User: The target is a CSD domain-containing protein from Rhodococcus.

Target sequence: MTSGLRSRSQYEEPTREHGTVHWFNPEQGFGLITPDDGGADVFVHFSEIAGNGFGTLHDGEVVVYEIDRTDQPPQARNVHALGVPSRHTA

Starting minibinder: SLYMYYRRKIMRILRKVFNIVLDDDFDYEEVKRLLEEIRDVVAKINPELAKRIEYIIEDMEFVKDNPDDVRGYVYFVSYLIYRN

Structure prediction before any mutation:
């Protein structure tokens, strides 16, 4: 098996985590993301939610995000919602 | 300055509550009391932020049986303090 062509080039992108929105409080503008890799839920503030959705998330949405784990508490940054599975609502 | 005196006091209390919520079996009433103390000290330098913290504490009561959710509210208070 030859693996030299596909994995090294992809590593130049920022390391991104995948997770699922545990819950999001739209009135307070924050929520928690459950990481796909496990571990404690990660805090997200609405100002870190990217795109044209005006900084909101919905329970159960799949997200991709960057995480700063150097200090406590860890915080999600540059969060992009990928939507809920298998629905076409564009 | 008097502002920096109160701010240092706020950050000291915040660090204490952070250490408490690291454990899965923390005492909710102790967390609530410490956040209320933060609210009262914040009120001396930033009354609008203190009102937001008061609302956060009231809203946190609805999730008090879930340690991960309570930790999320503590993180939100920290976020607001660092931003202001």
């Amino acid at each position: 098996m030859t693996s030299g062509l596909r994995s090294r080039s992809q590593y130049e992108e920022p390391t991104r985590e995948h997770g699922t929105v545990h819950w999001f409080n739209p009135e307070q503008g924050f929520g928690l993301i459950t990481p796909d890799d496990g571990g404690a839920d990660v805090f997200v503030h609405f100002s870190e939610i990217a795109g044209n959705g005006f900084g909101t998330l919905h329970d159960g949405e799949v997200v991709v995000y960057e995480i700063d784990r150097t200090d406590q508490p860890p915080q999600a940054r540059n969060v992009h919602a990928l939507g809920v599975p298998s629905r076409h609502t564009a | 300055s008097l502002y920096m005196y109160y701010r240092r006091k706020i950050m000291r209390i915040l660090r204490k509550v952070f250490n408490i919520v690291l454990d899965d079996d923390f005492d909710y009433e102790e967390v609530k009391r410490l956040l209320e103390e933060i609210r009262d000290v914040v009120a001396k330098i930033n009354p609008e932020l203190a009102k937001r913290i008061e609302y956060i504490i009231e809203d946190m009561e609805f999730v008090k049986d879930n340690p991960d959710d309570v930790r999320g509210y503590v993180y939100f208070v920290s976020y607001l303090i660092y931003r202001n």

All structures and outcomes here reflect a computer prediction of the interface, not a laboratory measurement.

How does the binder mutation Y75→F fare?

Reply: It comes out behind the starting design in the prediction. Y75, on the binder's fourth helix, rests against target F43 and P73. Phenylalanine keeps the ring and drops only the hydroxyl, yet the mutant cannot be placed reliably on the target. The contacts do not show why the hydroxyl would matter. The start remains the baseline.

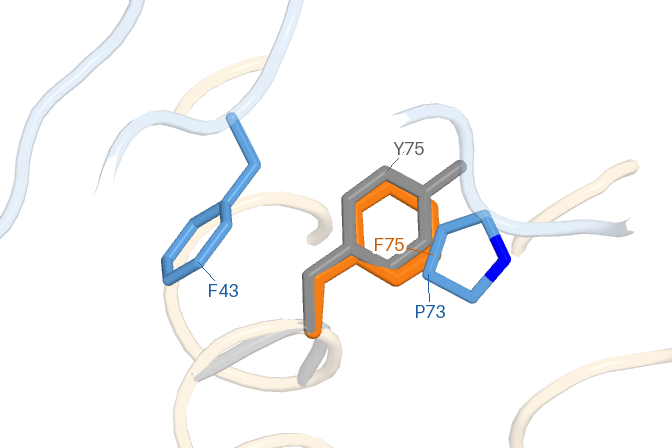
Y75→F laid onto the starting pose beside target F43 and P73, with the old side chain gray, the new one orange and target residues blue. In every panel, a dashed line is a polar contact in that particular model; the discussion ignores those that don't recur across predictions.

User: What about Y55→S?

Reply: This mutant is expected to be a stronger binder, and it becomes the baseline. Y55 on helix 3 lay against target Q28, whereas serine makes no consistent contact. Binder Y79 also loses its hydrogen bond to target S47. Lost contacts do not explain a gain, though the bulky ring may have crowded the loop carrying Q28.

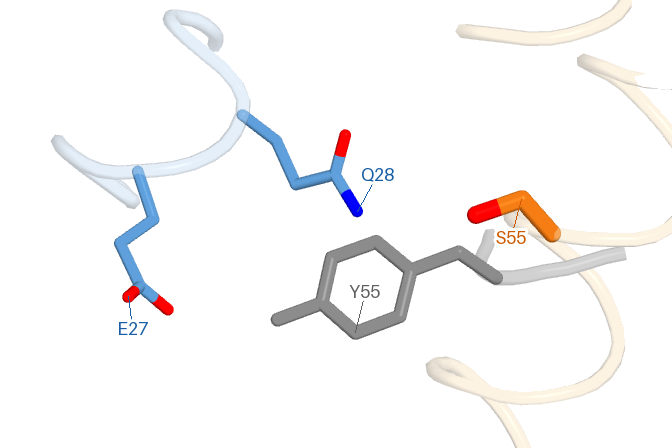
Y55→S near target E27 and Q28.

User: What does F76→I do?

Reply: It falls far behind in the prediction. F76 on helix 4 nestles against target Q28, F30 and F43, and with isoleucine the binding arrangement becomes uncertain. A side chain that branches next to the backbone may fit this aromatic surface less well than a flat ring.

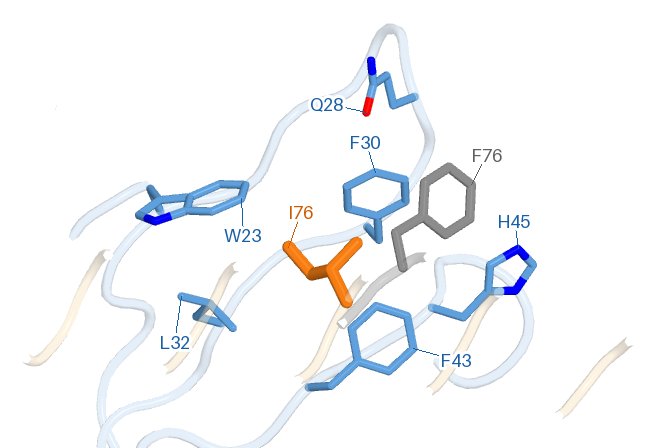
F76→I among target W23, Q28, F30, L32, F43 and H45.

User: And Y75→V?

Reply: A much weaker binder is expected. Tyrosine reached target F43 and P73, while the valine mutant has no dependable placement. Since phenylalanine cost less here, on the earlier baseline, the ring's reach probably supplies part of what this position needs. Y75 stays.

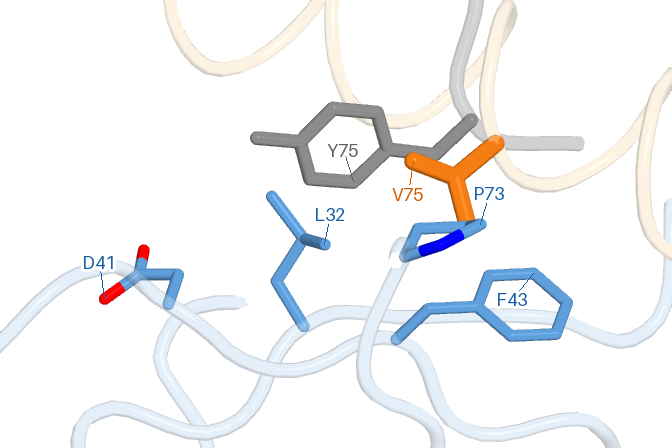
Y75→V with target L32, D41, F43 and P73.

User: How does D59→L compare with the baseline?

Reply: The prediction puts it behind. D59 on helix 3 hydrogen-bonds to target Q28, which a leucine side chain cannot do, and no clear complex emerges for the mutant. A greasy group seems a poor match for this polar loop.

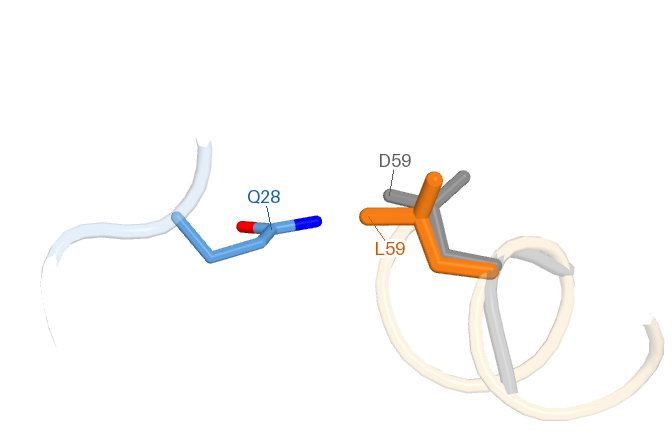
D59→L overlaid on the baseline pose next to target Q28.

User: What happens with Y82→N?

Reply: Predicted binding is about the same, so the baseline keeps tyrosine. Y82, near the end of helix 4, leans on target loop residues D71 and Q72, and asparagine holds no lasting contact. That suggests the ring contributes little against these polar neighbours.

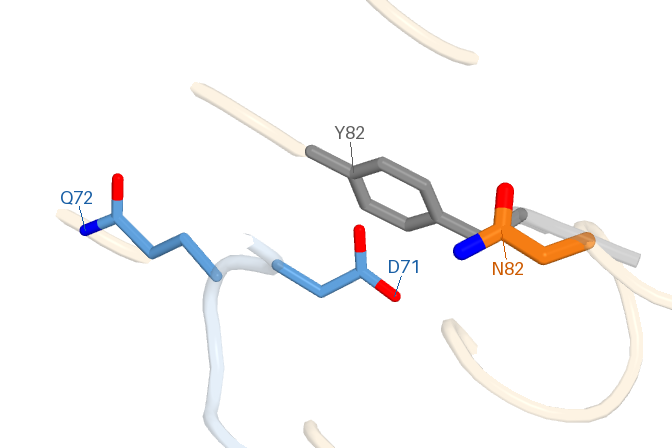
Y82→N beside target D71 and Q72.

User: And S78→V?

Reply: This one is expected to bind more weakly. S78 on helix 4 forms a hydrogen bond with the backbone of target Q72. Valine removes the hydroxyl and adds branched bulk, and the binder's position becomes doubtful. Either change could be responsible.

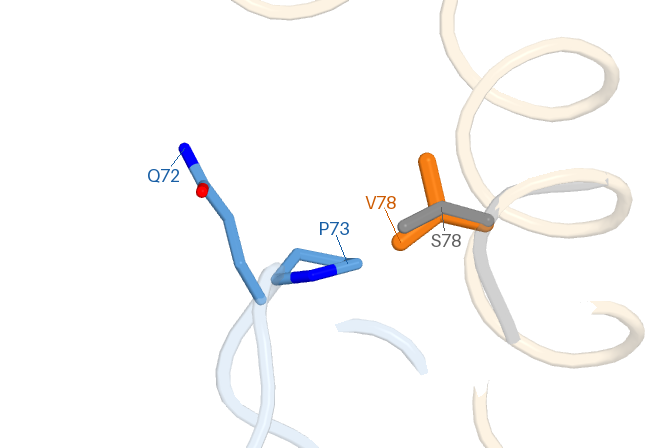
S78→V laid onto the baseline pose by target Q72 and P73.

User: What comes of F76→G?

Reply: It comes out ahead in the prediction and joins Y55→S in the baseline. Where phenylalanine pressed against target Q28, F30 and F43, glycine only grazes F30 and F43. The contacts alone do not account for this. Perhaps removing the side chain lets helix 4 settle better against the target's strands, whereas isoleucine put awkward bulk close to the backbone.

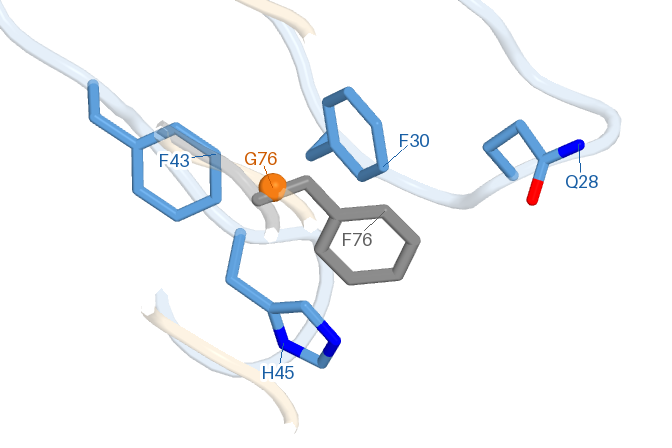
F76→G facing target Q28, F30, F43 and H45.

User: How about S78→A?

Reply: The prediction places it far behind. In this baseline S78 has no persistent target contact, yet the alanine mutant cannot be positioned with any certainty, so the contacts leave the loss unexplained. Both alanine and valine lack the hydroxyl, which hints that it matters even without a steady bond to the target.

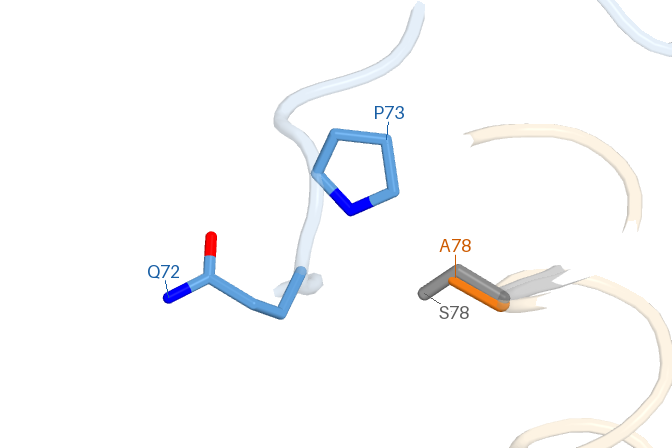
S78→A superimposed on the baseline pose near target Q72 and P73.

User: What is the effect of D59→E?

Reply: It is expected to be a weaker binder. Binder D59 now hydrogen-bonds to target N25 and Q28 while sitting near the like charge of E27. Glutamate keeps all of this and also lies against Q28. Its extra methylene may make the same bonds costlier to hold, since a longer side chain has more freedom to lose.

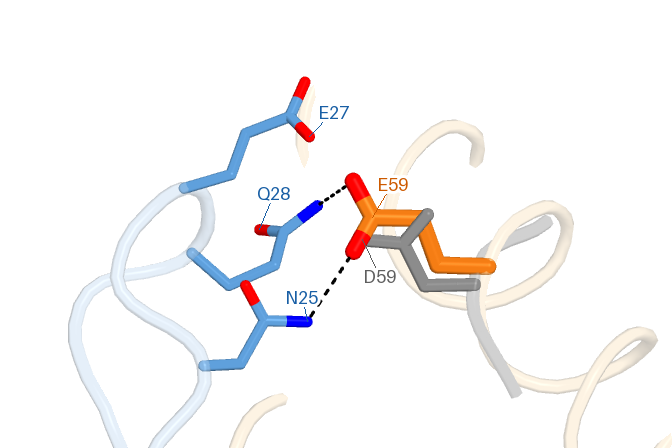
D59→E with target N25, E27 and Q28.

User: And Y82→K?

Reply: This mutant comes out far ahead in the prediction and is carried forward. In the baseline containing G76, Y82 has no stable contact with the target. Lysine forms a salt bridge with target D71 and a hydrogen bond to the backbone of Q72. Its long, positively charged side chain probably suits this acidic spot in a way that neither tyrosine nor the short, neutral asparagine does.

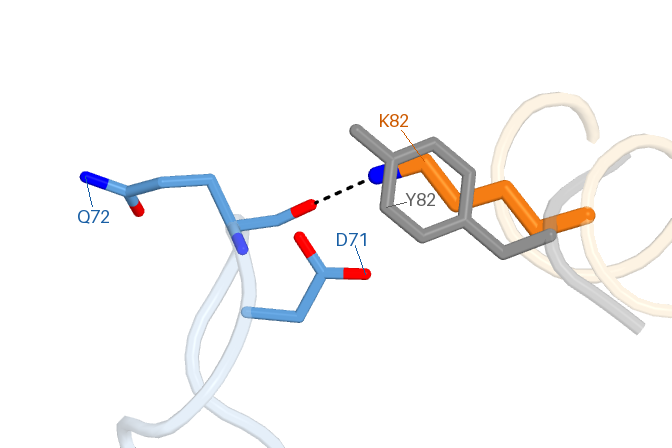
Y82→K next to target D71 and Q72.

User: Where does D59→T land?

Reply: Far behind the new baseline, according to the prediction. Aspartate's hydrogen bonds to target N25 and Q28 give way to a faint touch on N25, and the backbone of binder S55 loses its bond to Q28. Two like-charge pairings also disappear, binder D59 with target E27 and binder D68 with target D41, but that relief apparently cannot repay the lost bonds.

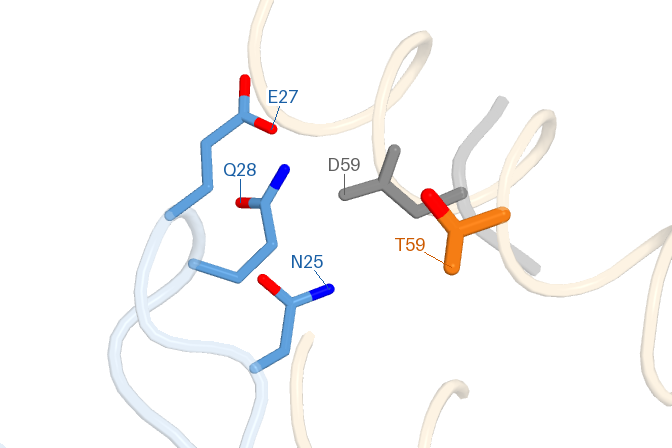
D59→T beside target N25, E27 and Q28.

User: What about D69→E?

Reply: The two are roughly level in the prediction, and D69 stays. This helix 4 aspartate both touches target W23 and hydrogen-bonds to it, while glutamate keeps the touch alone. That particular bond therefore looks dispensable.

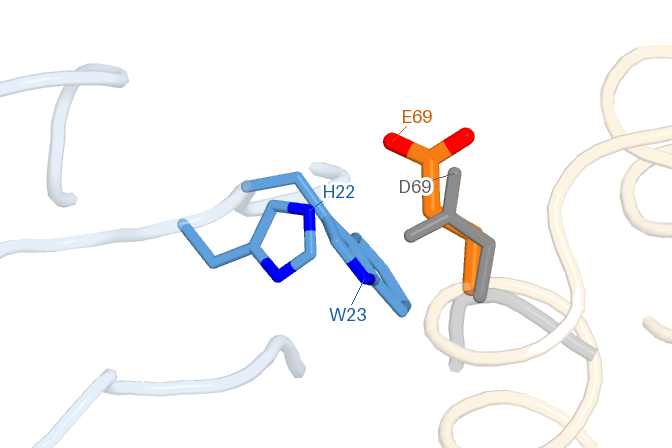
D69→E near target H22 and W23.

User: How does Y73→F do?

Reply: Weaker binding is expected. Y73 on helix 4 sits against target W23 and F30 and hydrogen-bonds to N25. Phenylalanine preserves the aromatic contacts but cannot make the bond, and binder D59 gains a contact with target Q28. The missing hydroxyl is the likeliest cause of the drop.

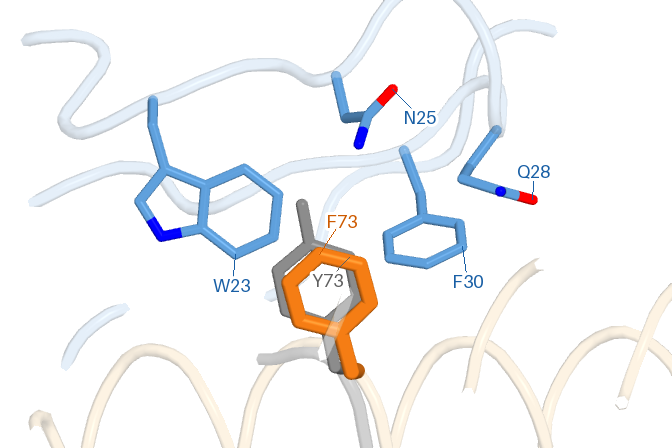
Y73→F among target W23, N25, Q28 and F30.

User: And Y79→N?

Reply: It trails the baseline in the prediction. Y79 on helix 4 spreads across target F43, H45 and Q75, with a hydrogen bond to H45. Asparagine still meets F43 and H45 but bonds to Q75 instead, while binder R83 gains contact with target H45 and a bond to S47. These additions seem not to replace the broad ring.

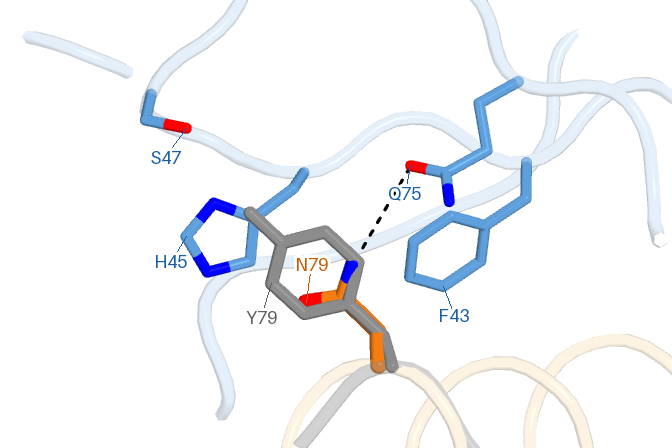
Y79→N with target F43, H45, S47 and Q75.

User: What does Y73→M give?

Reply: It is expected to be a much weaker binder. Methionine still reaches target W23 and F30 but loses the bond to N25. Binder S55 also loses its backbone bond to target Q28, and binder D69 comes near the like charge of target D41, although binder D59 is no longer close to target E27. The larger loss than with phenylalanine suggests that a rigid ring helps seat the surrounding interface.

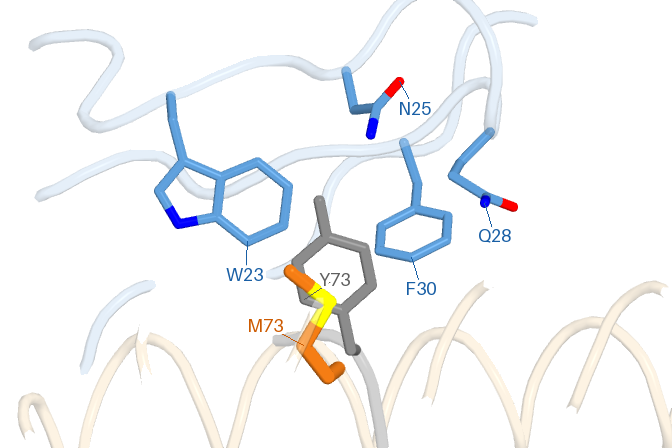
Y73→M beside target W23, N25, Q28 and F30.

User: How about F18→L?

Reply: The prediction puts it ahead, making it the baseline. F18 on helix 1 lay against target Q72 and P73, which leucine only brushes. No new contact explains the gain, but a smaller hydrophobic side chain may leave that loop more room.

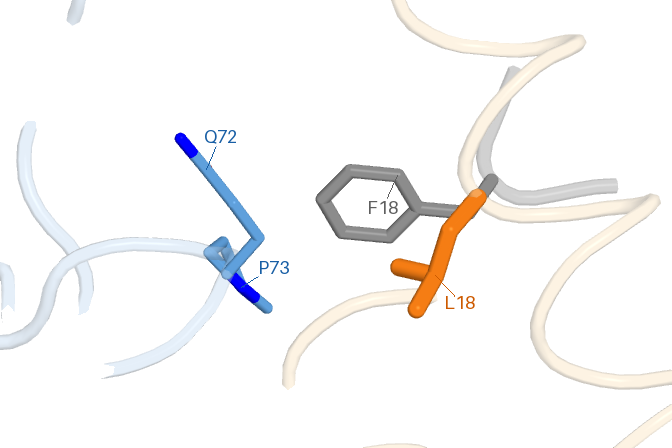
F18→L near target Q72 and P73.

User: And Y79→Q?

Reply: It comes out far behind in the prediction. In this baseline Y79 contacts target F43, H45 and Q75 and hydrogen-bonds to H45 and S47. Glutamine keeps only the contacts with F43 and H45. Binder R83 gains a contact with H45, but binder R52 loses its bond to the backbone of target Q28, and binder K82 loses its salt bridge to target D71. With both amides falling short, the tyrosine probably helps orient the whole binder.

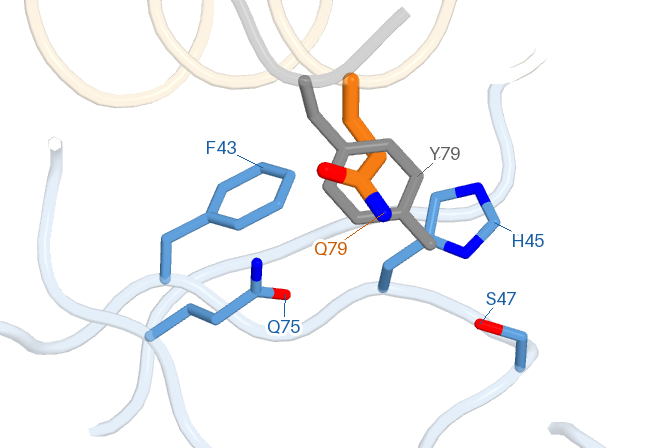
Y79→Q facing target F43, H45, S47 and Q75.

User: Which design is best overall?

Reply: The one carrying F18→L + Y55→S + F76→G + Y82→K. It is expected to be a much stronger binder than the start, and its interface is predicted with confidence.

Its sequence: SLYMYYRRKIMRILRKVLNIVLDDDFDYEEVKRLLEEIRDVVAKINPELAKRIESIIEDMEFVKDNPDDVRGYVYGVSYLIKRN

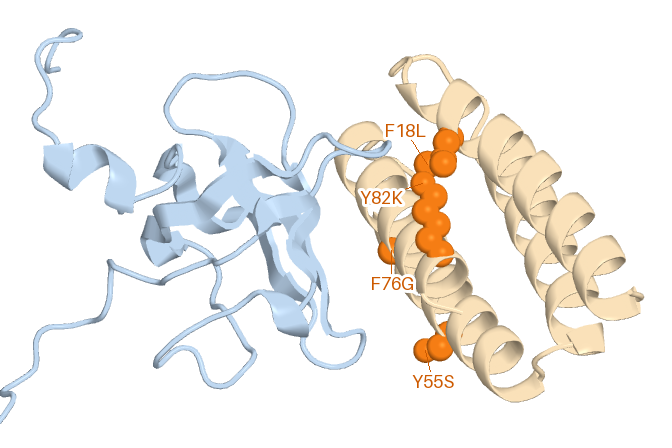
The whole final complex, with the target pale blue, the binder pale orange and side chains that differ from the start as orange spheres.

User: What does this target want from a binder?

Reply: The predictions favor tyrosines along helix 4 to cover the aromatic face of the target's strands: binder Y73 against target W23 and F30, Y75 against F43 and the neighbouring loop's P73, and Y79 against F43, H45 and Q75. Tyrosine offers both a ring and a hydroxyl, letting Y73 bond to target N25 and Y79 to target H45 and S47.

At the loops, they favor polar partners of the right length. Binder position 59 does best with aspartate, bonded to target N25 and Q28, and position 82 with lysine, paired with target D71. Binder R52 and S55 add hydrogen bonds to target Q28, and I56 contacts Q28 and F30. Serine is preferred at binder position 78, though the reason is unclear, while position 69 accepts either acidic residue.

They also favor less bulk at some binder positions: leucine at 18, serine at 55 and glycine at 76, even though each touches the target less than the ring it replaces when first introduced. They disfavor isoleucine at 76, nonpolar replacements at 78, longer, branched or greasy substitutes for D59, and giving up the ring or hydroxyl of Y73, Y75 or Y79.